Side-chain replacements in a nanobody against an FMN reductase-like protein

The starting design is a nanobody (VHH) that sits against a helix and the neighboring strands of its target, an NADPH-dependent FMN reductase-like domain-containing protein from Cellvibrionales.

Target sequence: MTQIIVVSGSHRPGSQSLKVSKVFVSSLMGRGTVNGVSILDLADQTLPLWGMDETQGQISQVDVAELKNNISAASGFVIVCPEWHGMVPAALKNFFLHFSGGELAHKPALLTAVSSGIGGAYPISELRASSYKNSRICYLPEHLIVRNVESVLNENSALNNGNHNSLMERLEFCVDLLVEYVNAFKRIRDSEVVSNKRFKNGM

Starting nanobody: QLQLVESGGGLVQAGGSLRLSCTASGSTSRQGWFRQGPGKEREFVAVIFTEDGSAYYVDSVKGRFTISRDNAKNTLYLQMNSLKSEDTAVYYCAAVDLRYPFKYYWGKGTRVTVSS

A model of the two together, with the target as the first chain:
């Protein structure tokens, strides 16, 4: 059963990152080989700060152990990351700290940056440079950058500007590519080199 | 455990209309319709997100089908207009529980037959 998780990396409710995530859900659900698509919305699923005891002043509405099981069952990911101050949001960095125990390992992921303006490149570069070491997540060579996000990917087509159609075409291509990688990477995870777990952490 | 009860299927002439209903027993983060035609895989039709009512459709039904909710009745609807023979399928209501966002719940399905 092929399950894909779309991670909405904003911890703000009603975010544009969540809007983009919903578009990915719709696109992925349209593929016959995808059996289920879930959104992990970091605004709703607030992870405790990694490295702290949950009882030490954090109220968590999230069972982290159950979340680890659900992430472990997924075959691929879409990571939707807003650019805040040129950076990846703290909540998304915290996500990668929590899920470095094999849950993401050797699984393909599509990176998507979201900008209210003309940004988006910085968080892509940051995630490609640092989020993979112990998580073992495998980013596709393709990524999507959604610029002027309030003017594209809206349900109400009157709110979309002239870039919407070309962005949707690129989005559909990236989704098709992700599905191909998901199918291919099952064989990698089933291989002896991966399954013997001799070297669990990266360098 | 979320319970889903569908109704409204039936036989209809091509070009006609039908409205499907699905009542959920609890709170959802999103609800949707899927369908399975004879000898085919189950396919996505439409989804609506509970928080803001935003809705998304498979291309083949855009402009013909409308998904909506009645929040007071906790009931999901699919208005199907301009029906075609290729819309013939068993239609399934699906929902994601508000507190368990990785678990899908399914109705038993309701049959829609579109005759030419």
């Amino acid at each position: 059963m092929t399950q894909i998780i779309v991670v909405s990396g904003s911890h703000r409710p009603g975010s544009q990152s969540l809007k983009v995530s919903k578009v990915f859900v719709s696109s992925l659900m349209g593929r016959g080989t995808v059996n289920g698509v879930s959104i992990l919305d970091l605004a709703d699923q607030t992870l405790p700060l990694w490295g702290m005891d949950e009882t030490q002043g954090q109220i968590s509405q999230v069972d982290v152990a159950e979340l680890k099981n659900n992430i472990s069952a997924a075959s691929g990911f879409v990571i939707v990351c807003p650019e805040w101050h040129g950076m990846v949001p703290a909540a998304l960095k915290n996500f990668f700290l929590h899920f470095s125990g094999g849950e993401l390992a050797h699984k393909p992921a599509l990176l998507t940056a979201v900008s209210s303006g003309i940004g988006g490149a910085y968080p892509i570069s940051e995630l490609r440079a640092s989020s993979y070491k112990n998580s073992r997540i495998c980013y596709l060579p393709e990524h999507l950058i959604v610029r002027n996000v309030e003017s594209v990917l809206n349900e109400n087509s009157a709110l979309n500007n002239g870039n919407h159609n070309s962005l949707m075409e690129r989005l559909e291509f990236c989704v098709d590519l992700l599905v191909e990688y998901v199918n291919a990477f099952k064989r990698i995870r089933d291989s002896e080199v991966v399954s013997n777990k001799r070297f669990k952490n990266g360098m | 455990q979320l319970q889903l009860v569908e109704s409204g299927g039936g036989l209809v002439q091509a070009g006609g209309s039908l409205r499907l209903s699905c009542t959920a027993s609890g709170s959802t983060s999103r609800q949707g319709w899927f369908r399975q035609g004879p000898g085919k895989e189950r396919e996505f039709v439409a989804v609506i997100f509970t928080e803001d009512g935003s809705a998304y459709y498979v291309d083949s039904v855009k402009g013909r089908f409308t998904i909506s909710r009645d929040n007071a009745k906790n009931t999901l609807y699919l208005q199907m207009n301009s029906l075609k023979s290729e819309d013939t399928a068993v239609y399934y209501c699906a929902a994601v529980d508000l507190r368990y966002p990785f678990k899908y719940y399914w109705g038993k399905g309701t049959r829609v037959t579109v005759s030419s």

All structures here are modeled, and every binding outcome is a prediction drawn from them, not a measurement. Numbering runs sequentially along each chain and follows no antibody scheme. Residues belong to the nanobody unless marked as the target's.

F49 and Y56 rest on the target helix around K22, while F34 and F44 cover target M29. E51 and D52 form salt bridges with target K22, and S54 hydrogen-bonds to it. R30 and Y104 hydrogen-bond to the backbone of target V37, and F102 lies among target I5, S38, L40, L67 and N70. This design is the first running best.

1. What do F49E, D52E and Y56W do together? They bring a large predicted loss. F49 and Y56 originally pack on the target helix and D52 pairs with target K22, but the mutant has no reliable pose. A charge facing target V25 and I39 may be costly, though the three effects cannot be separated.

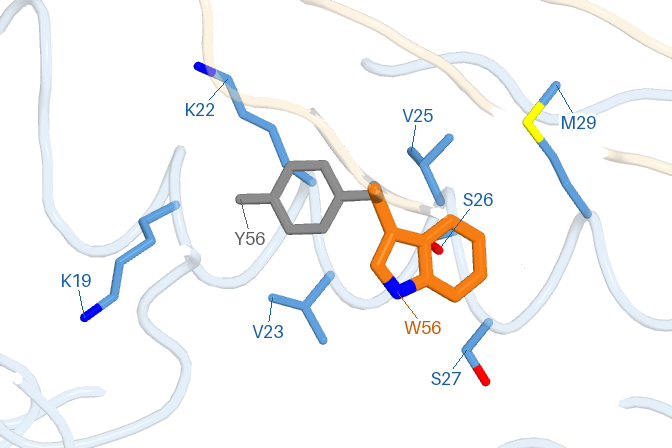
Y56W is shown near target K22, V23 and S26, with the old side chain gray, the new one orange and target residues blue. Throughout, dashed lines are the polar contacts of just the one model drawn; the text counts only contacts that most of the models share.

2. How does a mutant with F49V, G53A and Y56L fare? It comes out far behind in the prediction and cannot be placed with confidence. G53 only grazes target E155, whereas the two rings cover target K22, V23, V25 and S26. Smaller aliphatic side chains plausibly leave that surface poorly covered.

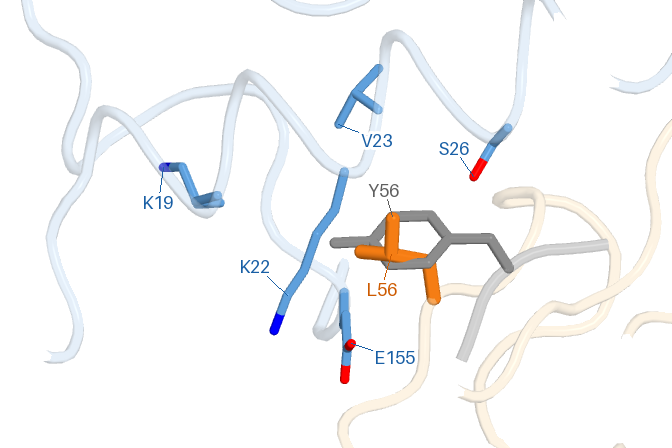
Y56L is shown beside target K22, V23 and S26.

3. What follows from R30L, F49M and F102H? The combination is computed to be strongly unfavorable. It replaces the arginine bonded to target V37 and both a helix-facing and a strand-facing phenylalanine, and no dependable pose remains. Histidine may be too polar for target I5, L40 and L67, but its share is unknown.

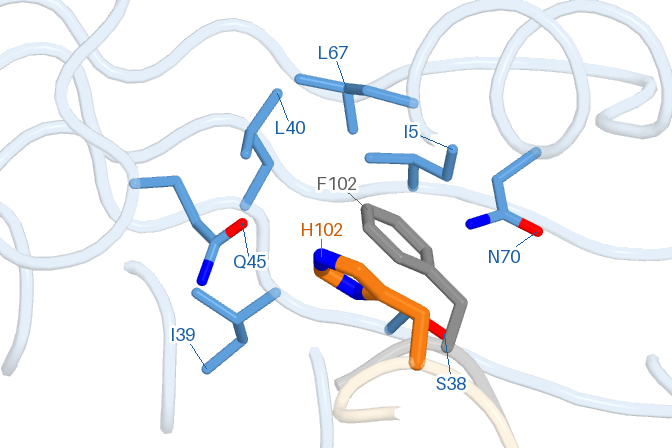
F102H is shown among target I5, S38, L40, L67 and N70.

4. Does Y100P alone change anything? It underperforms badly in silico, with no trustworthy pose. Y100 merely brushes target E66, so its contacts do not explain the result. Proline restricts the backbone and may distort the loop that carries F102 and Y104.

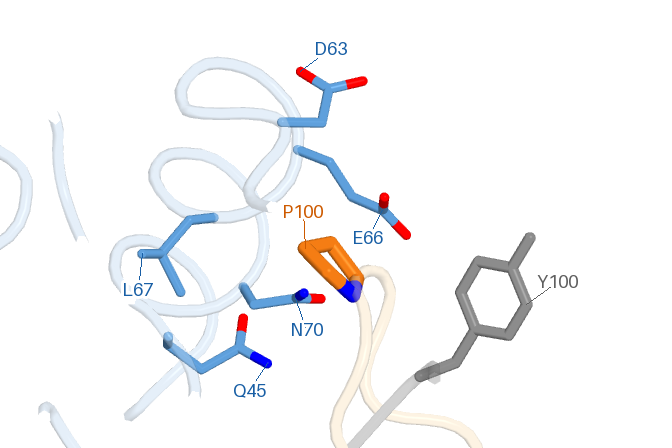
Y100P is shown near target E66, L67 and N70.

5. What is the effect of R30A? It gives a large predicted gain and becomes the running best. The hydrogen bond to target V37 disappears, alanine makes no steady contact, and the nanobody shifts. V47 and V96 now pack on target M29, and L98 forms a backbone-to-backbone hydrogen bond with target I39. Meanwhile F49 leaves target I39, and E51 and S54 lose their bonds to target K22. The benefit probably comes from the new seating as a whole.

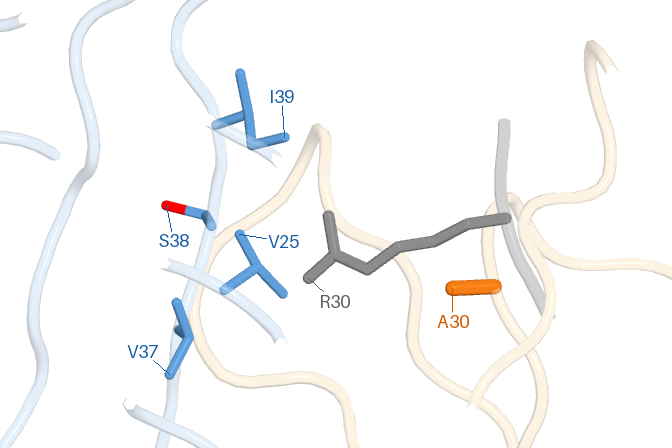
R30A is shown beside target V25, V37, S38 and I39.

6. With A30 in place, how do A55Y, P101D and Y104N compare? The mutant falls far behind in the prediction. Y55 keeps the backbone hydrogen bond to target E155 and adds packing, and N104 adds hydrogen bonds to the backbone of target V34 and N35. However, position 101 loses its packing on target N70, and F44 and V47 leave target M29. The added polar contacts apparently do not repay the lost packing.

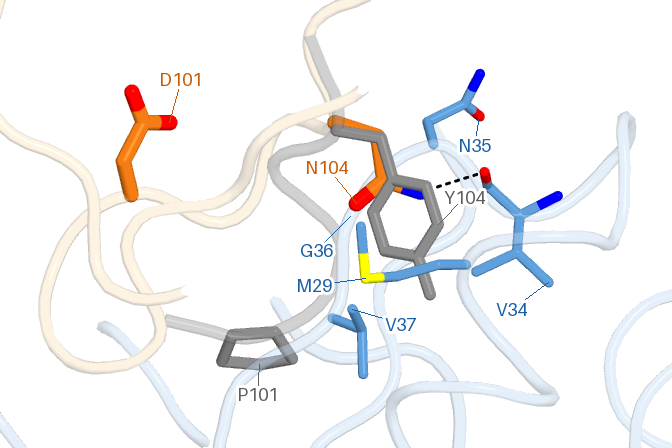
Y104N and P101D are shown with target V34, N35, G36 and V37.

7. What happens with R99H? The result is a predicted loss. In the running best, R99 forms a salt bridge with target D44, and histidine offers only a hydrogen bond. A shorter, mostly neutral side chain is likely a poorer partner for aspartate, even though F102 gains contact with target N70.

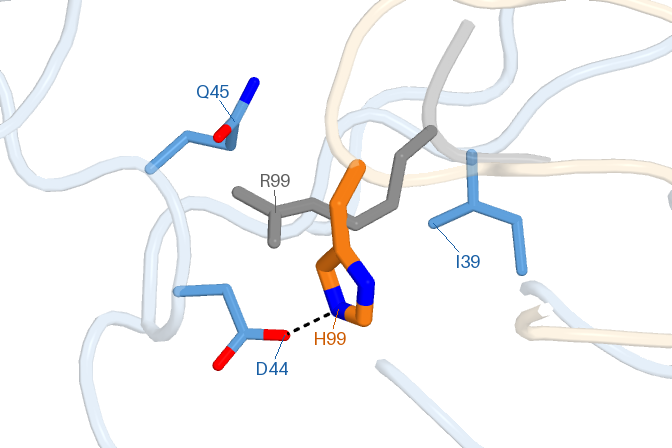
R99H is shown beside target I39, D44 and Q45.

8. Where does Y104E leave the design? It comes out behind in the prediction. Tyrosine lies against target G36, while glutamate hardly reaches target N35 and G36. Other contacts rearrange: E51 regains target K22, and V96 loses target M29. Glycine leaves the strand backbone exposed, a surface that probably suits a flat ring better than a carboxylate.

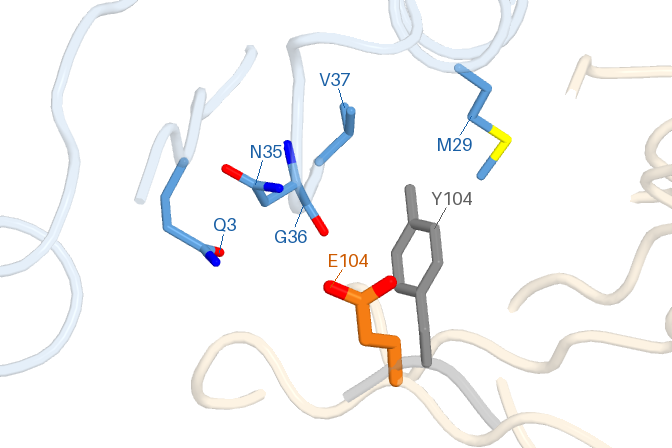
Y104E is shown near target N35, G36 and V37.

9. How does R99E perform? It is computed to be unfavorable. The salt bridge to target D44 gives way to two negative charges close together. Taken with R99H, this suggests that the current pose benefits from a positive charge at position 99.

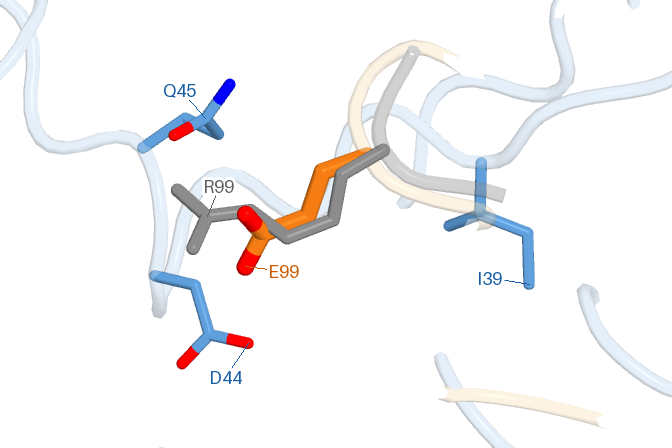
R99E is shown with target I39, D44 and Q45.

10. What does F102I do? It underperforms in silico. In this pose phenylalanine packs on target Q3 and A73, whereas isoleucine touches target Q3 and G36. Both side chains are hydrophobic, so the ring's reach and shape seem to matter.

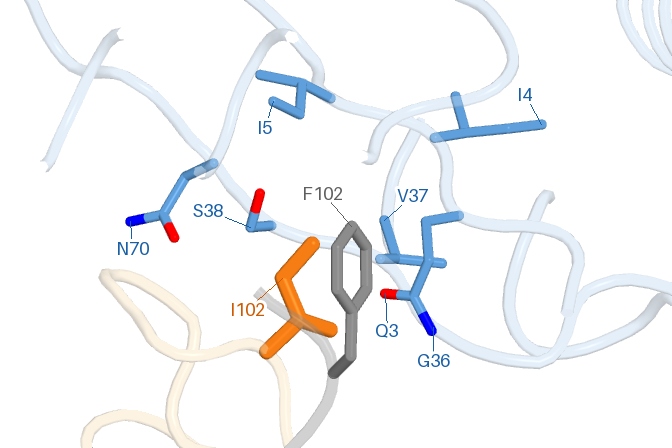
F102I is shown near target Q3, I5 and G36.

11. What comes of combining F49R, Y56G and Y104R? A large loss is predicted, and the pose becomes uncertain. Three rings that pack on the target's helix and G36 are removed at once. An arginine near target K22 could add repulsion, but no single replacement can be blamed.

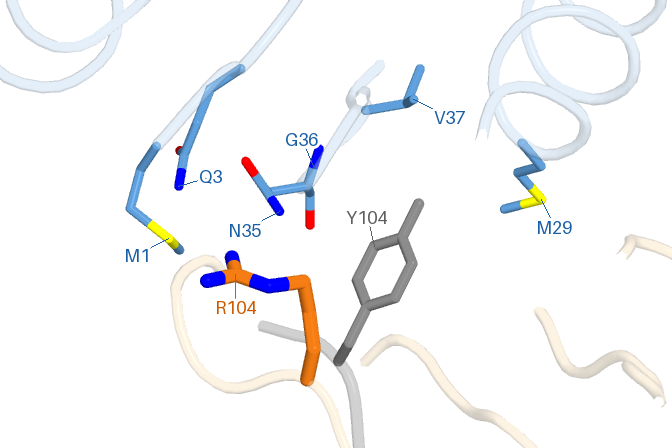
Y104R is shown near target N35, G36 and V37.

12. How does L98K compare with the running best? It trails in the prediction. The backbone hydrogen bond to target I39 is lost, and lysine finds no steady partner. As the nanobody shifts, P101 and F102 gain contacts with target S38, but V47 and V96 leave target M29 and R99 loses target D44. Lysine has the same backbone groups as leucine, so it probably acts by altering the seating.

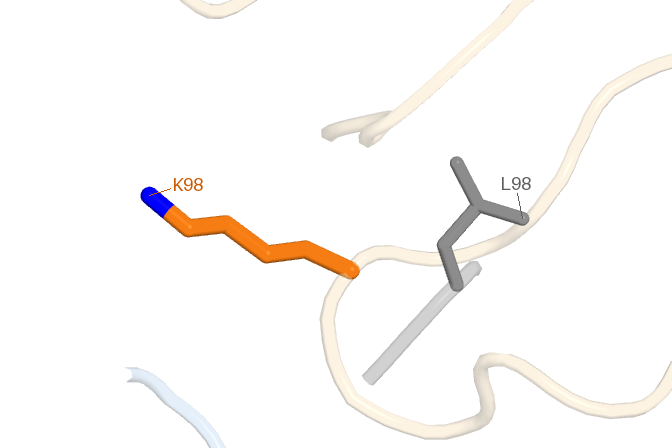
L98K is shown with no target residue close enough to be drawn.

13. Does G53N make a difference? The prediction is essentially level, and the replacement is not kept. Either residue only skims target E155. Elsewhere E51 gains a salt bridge to target K22 and F44 loses target S26, changes that may offset each other.

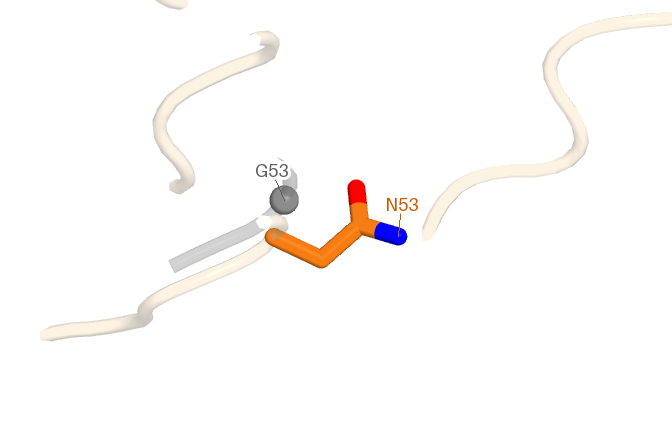
G53N is shown without target residues, as none lies near enough to be drawn.

14. What do F49Q, R99S and Y104L yield? They are computed to be highly unfavorable, and the mutant lacks a credible pose. The original residues supply packing on target K22, V25 and G36 and the salt bridge to target D44. Single replacements at 99 and 104 also underperform in silico, so several costs may be adding up.

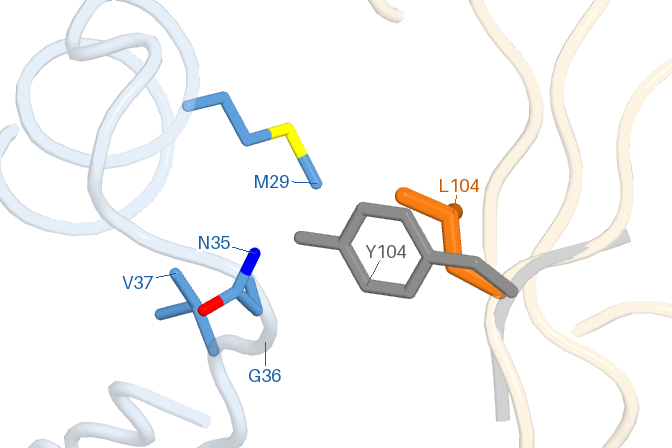
Y104L is shown beside target M29, N35, G36 and V37.

15. How about F49E, S54R and P101N? This mutant underperforms by a wide margin in silico, and its placement is unresolved. S54 has little contact to lose, but F49 packs on target K22 and V25, and P101 on target N70. Losing F49 is a recurring suspect, although it is never replaced alone.

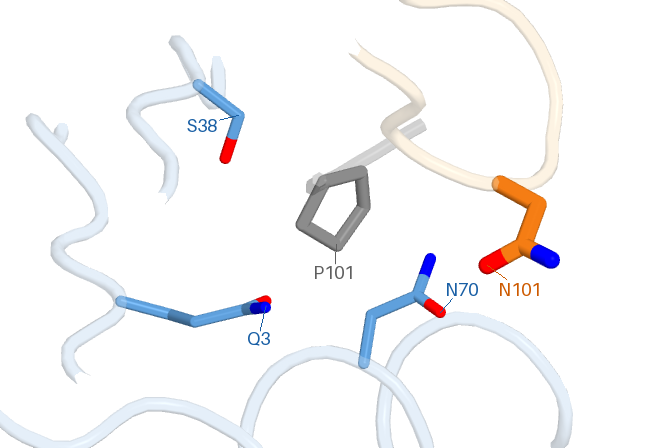
P101N is shown near target Q3, S38 and N70.

16. What results from A30R, Q31M and E51D? The mutant comes out ahead in the prediction and becomes the running best. R30 again hydrogen-bonds to the backbone of target V37, and D51 forms a salt bridge with target K22 where E51 had no steady contact. Position 31 has no steady contact before or after. The pose shifts, bringing F102 onto target I5, S38 and L67, while V96 leaves target M29 and L98 leaves target I39. No replacement can be credited alone, but the contrast with R30A suggests that arginine's value here depends on its surroundings.

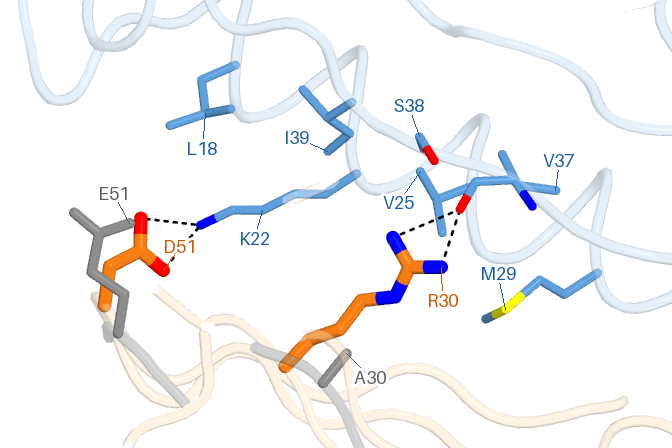
A30R and E51D are shown with target K22, V25 and V37.

17. On that background, what does Y100N do? It outperforms the running best in silico and is carried forward. Tyrosine grazes target E66 and asparagine grazes target N70, so the contacts do not explain the gain. Considered alongside Y100P, it may reflect an influence on loop shape.

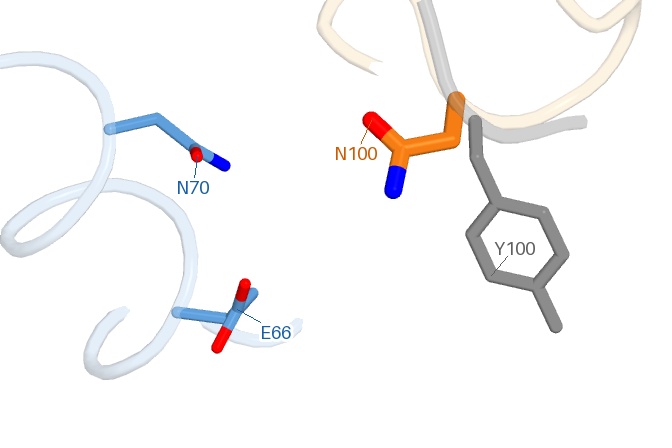
Y100N is shown near target E66 and N70.

18. How do N100I, P101L and Y104P fare together? They produce a large predicted loss. I100 makes no steady contact, while L101 keeps the backbone hydrogen bond to target S38 and adds packing on target N70. P104 loses the tyrosine's packing on target G36 and V37 and its hydrogen bonds to target V37 and S38. V47 also leaves target M29, and F102 leaves target L67. Losing the hold on the strand is a likely cause, though it is not isolated.

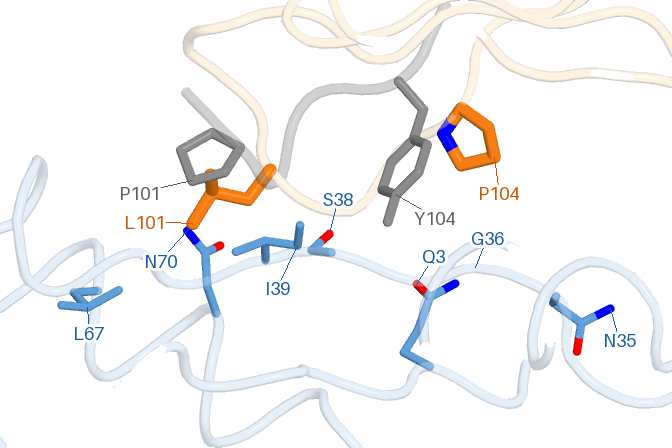
P101L and Y104P are shown with target G36, S38 and N70.

The best design overall is mutant 17. It differs from the start by Q31M, E51D and Y100N, comes out far ahead of it in the prediction, and has a confidently modeled interface.

Final nanobody: QLQLVESGGGLVQAGGSLRLSCTASGSTSRMGWFRQGPGKEREFVAVIFTDDGSAYYVDSVKGRFTISRDNAKNTLYLQMNSLKSEDTAVYYCAAVDLRNPFKYYWGKGTRVTVSS

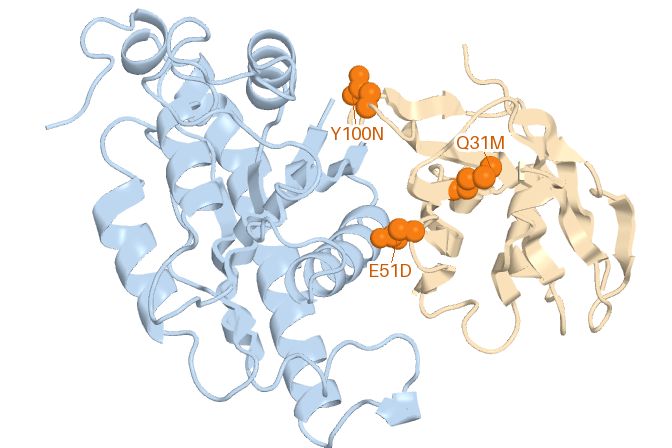
The whole final complex is shown with the target pale blue, the nanobody pale orange and the side chains that differ from the start as orange spheres.

Against this target, the predictions favor aromatic cover on two neighboring surfaces. On the helix, F49 and Y56 pack around target K22, V23, V25 and S26, with nonpolar F44 and V47 on target M29. On the strands, F102 fits between target I5 and S38 and the target's helical L67 and N70, while Y104 both packs and hydrogen-bonds along target G36 to S38. Single replacements support the rings at 102 and 104, whereas the case for 49 and 56 rests on combined ones.

Around these rings, the predictions favor matched polar partners: acidic D51 and D52 at target K22, R30 at the backbone of target V37, and backbone hydrogen bonds from A55 to target E155 and from P101 to target S38. In the pose adopted with A30, they also favor leucine at 98 and a positive charge at 99, facing target D44. Position 100 does best with asparagine among the residues tried. The predictions disfavor trading the interface rings for small or charged side chains, placing an acid beside target D44, and introducing proline at 100 or, less certainly, at 104.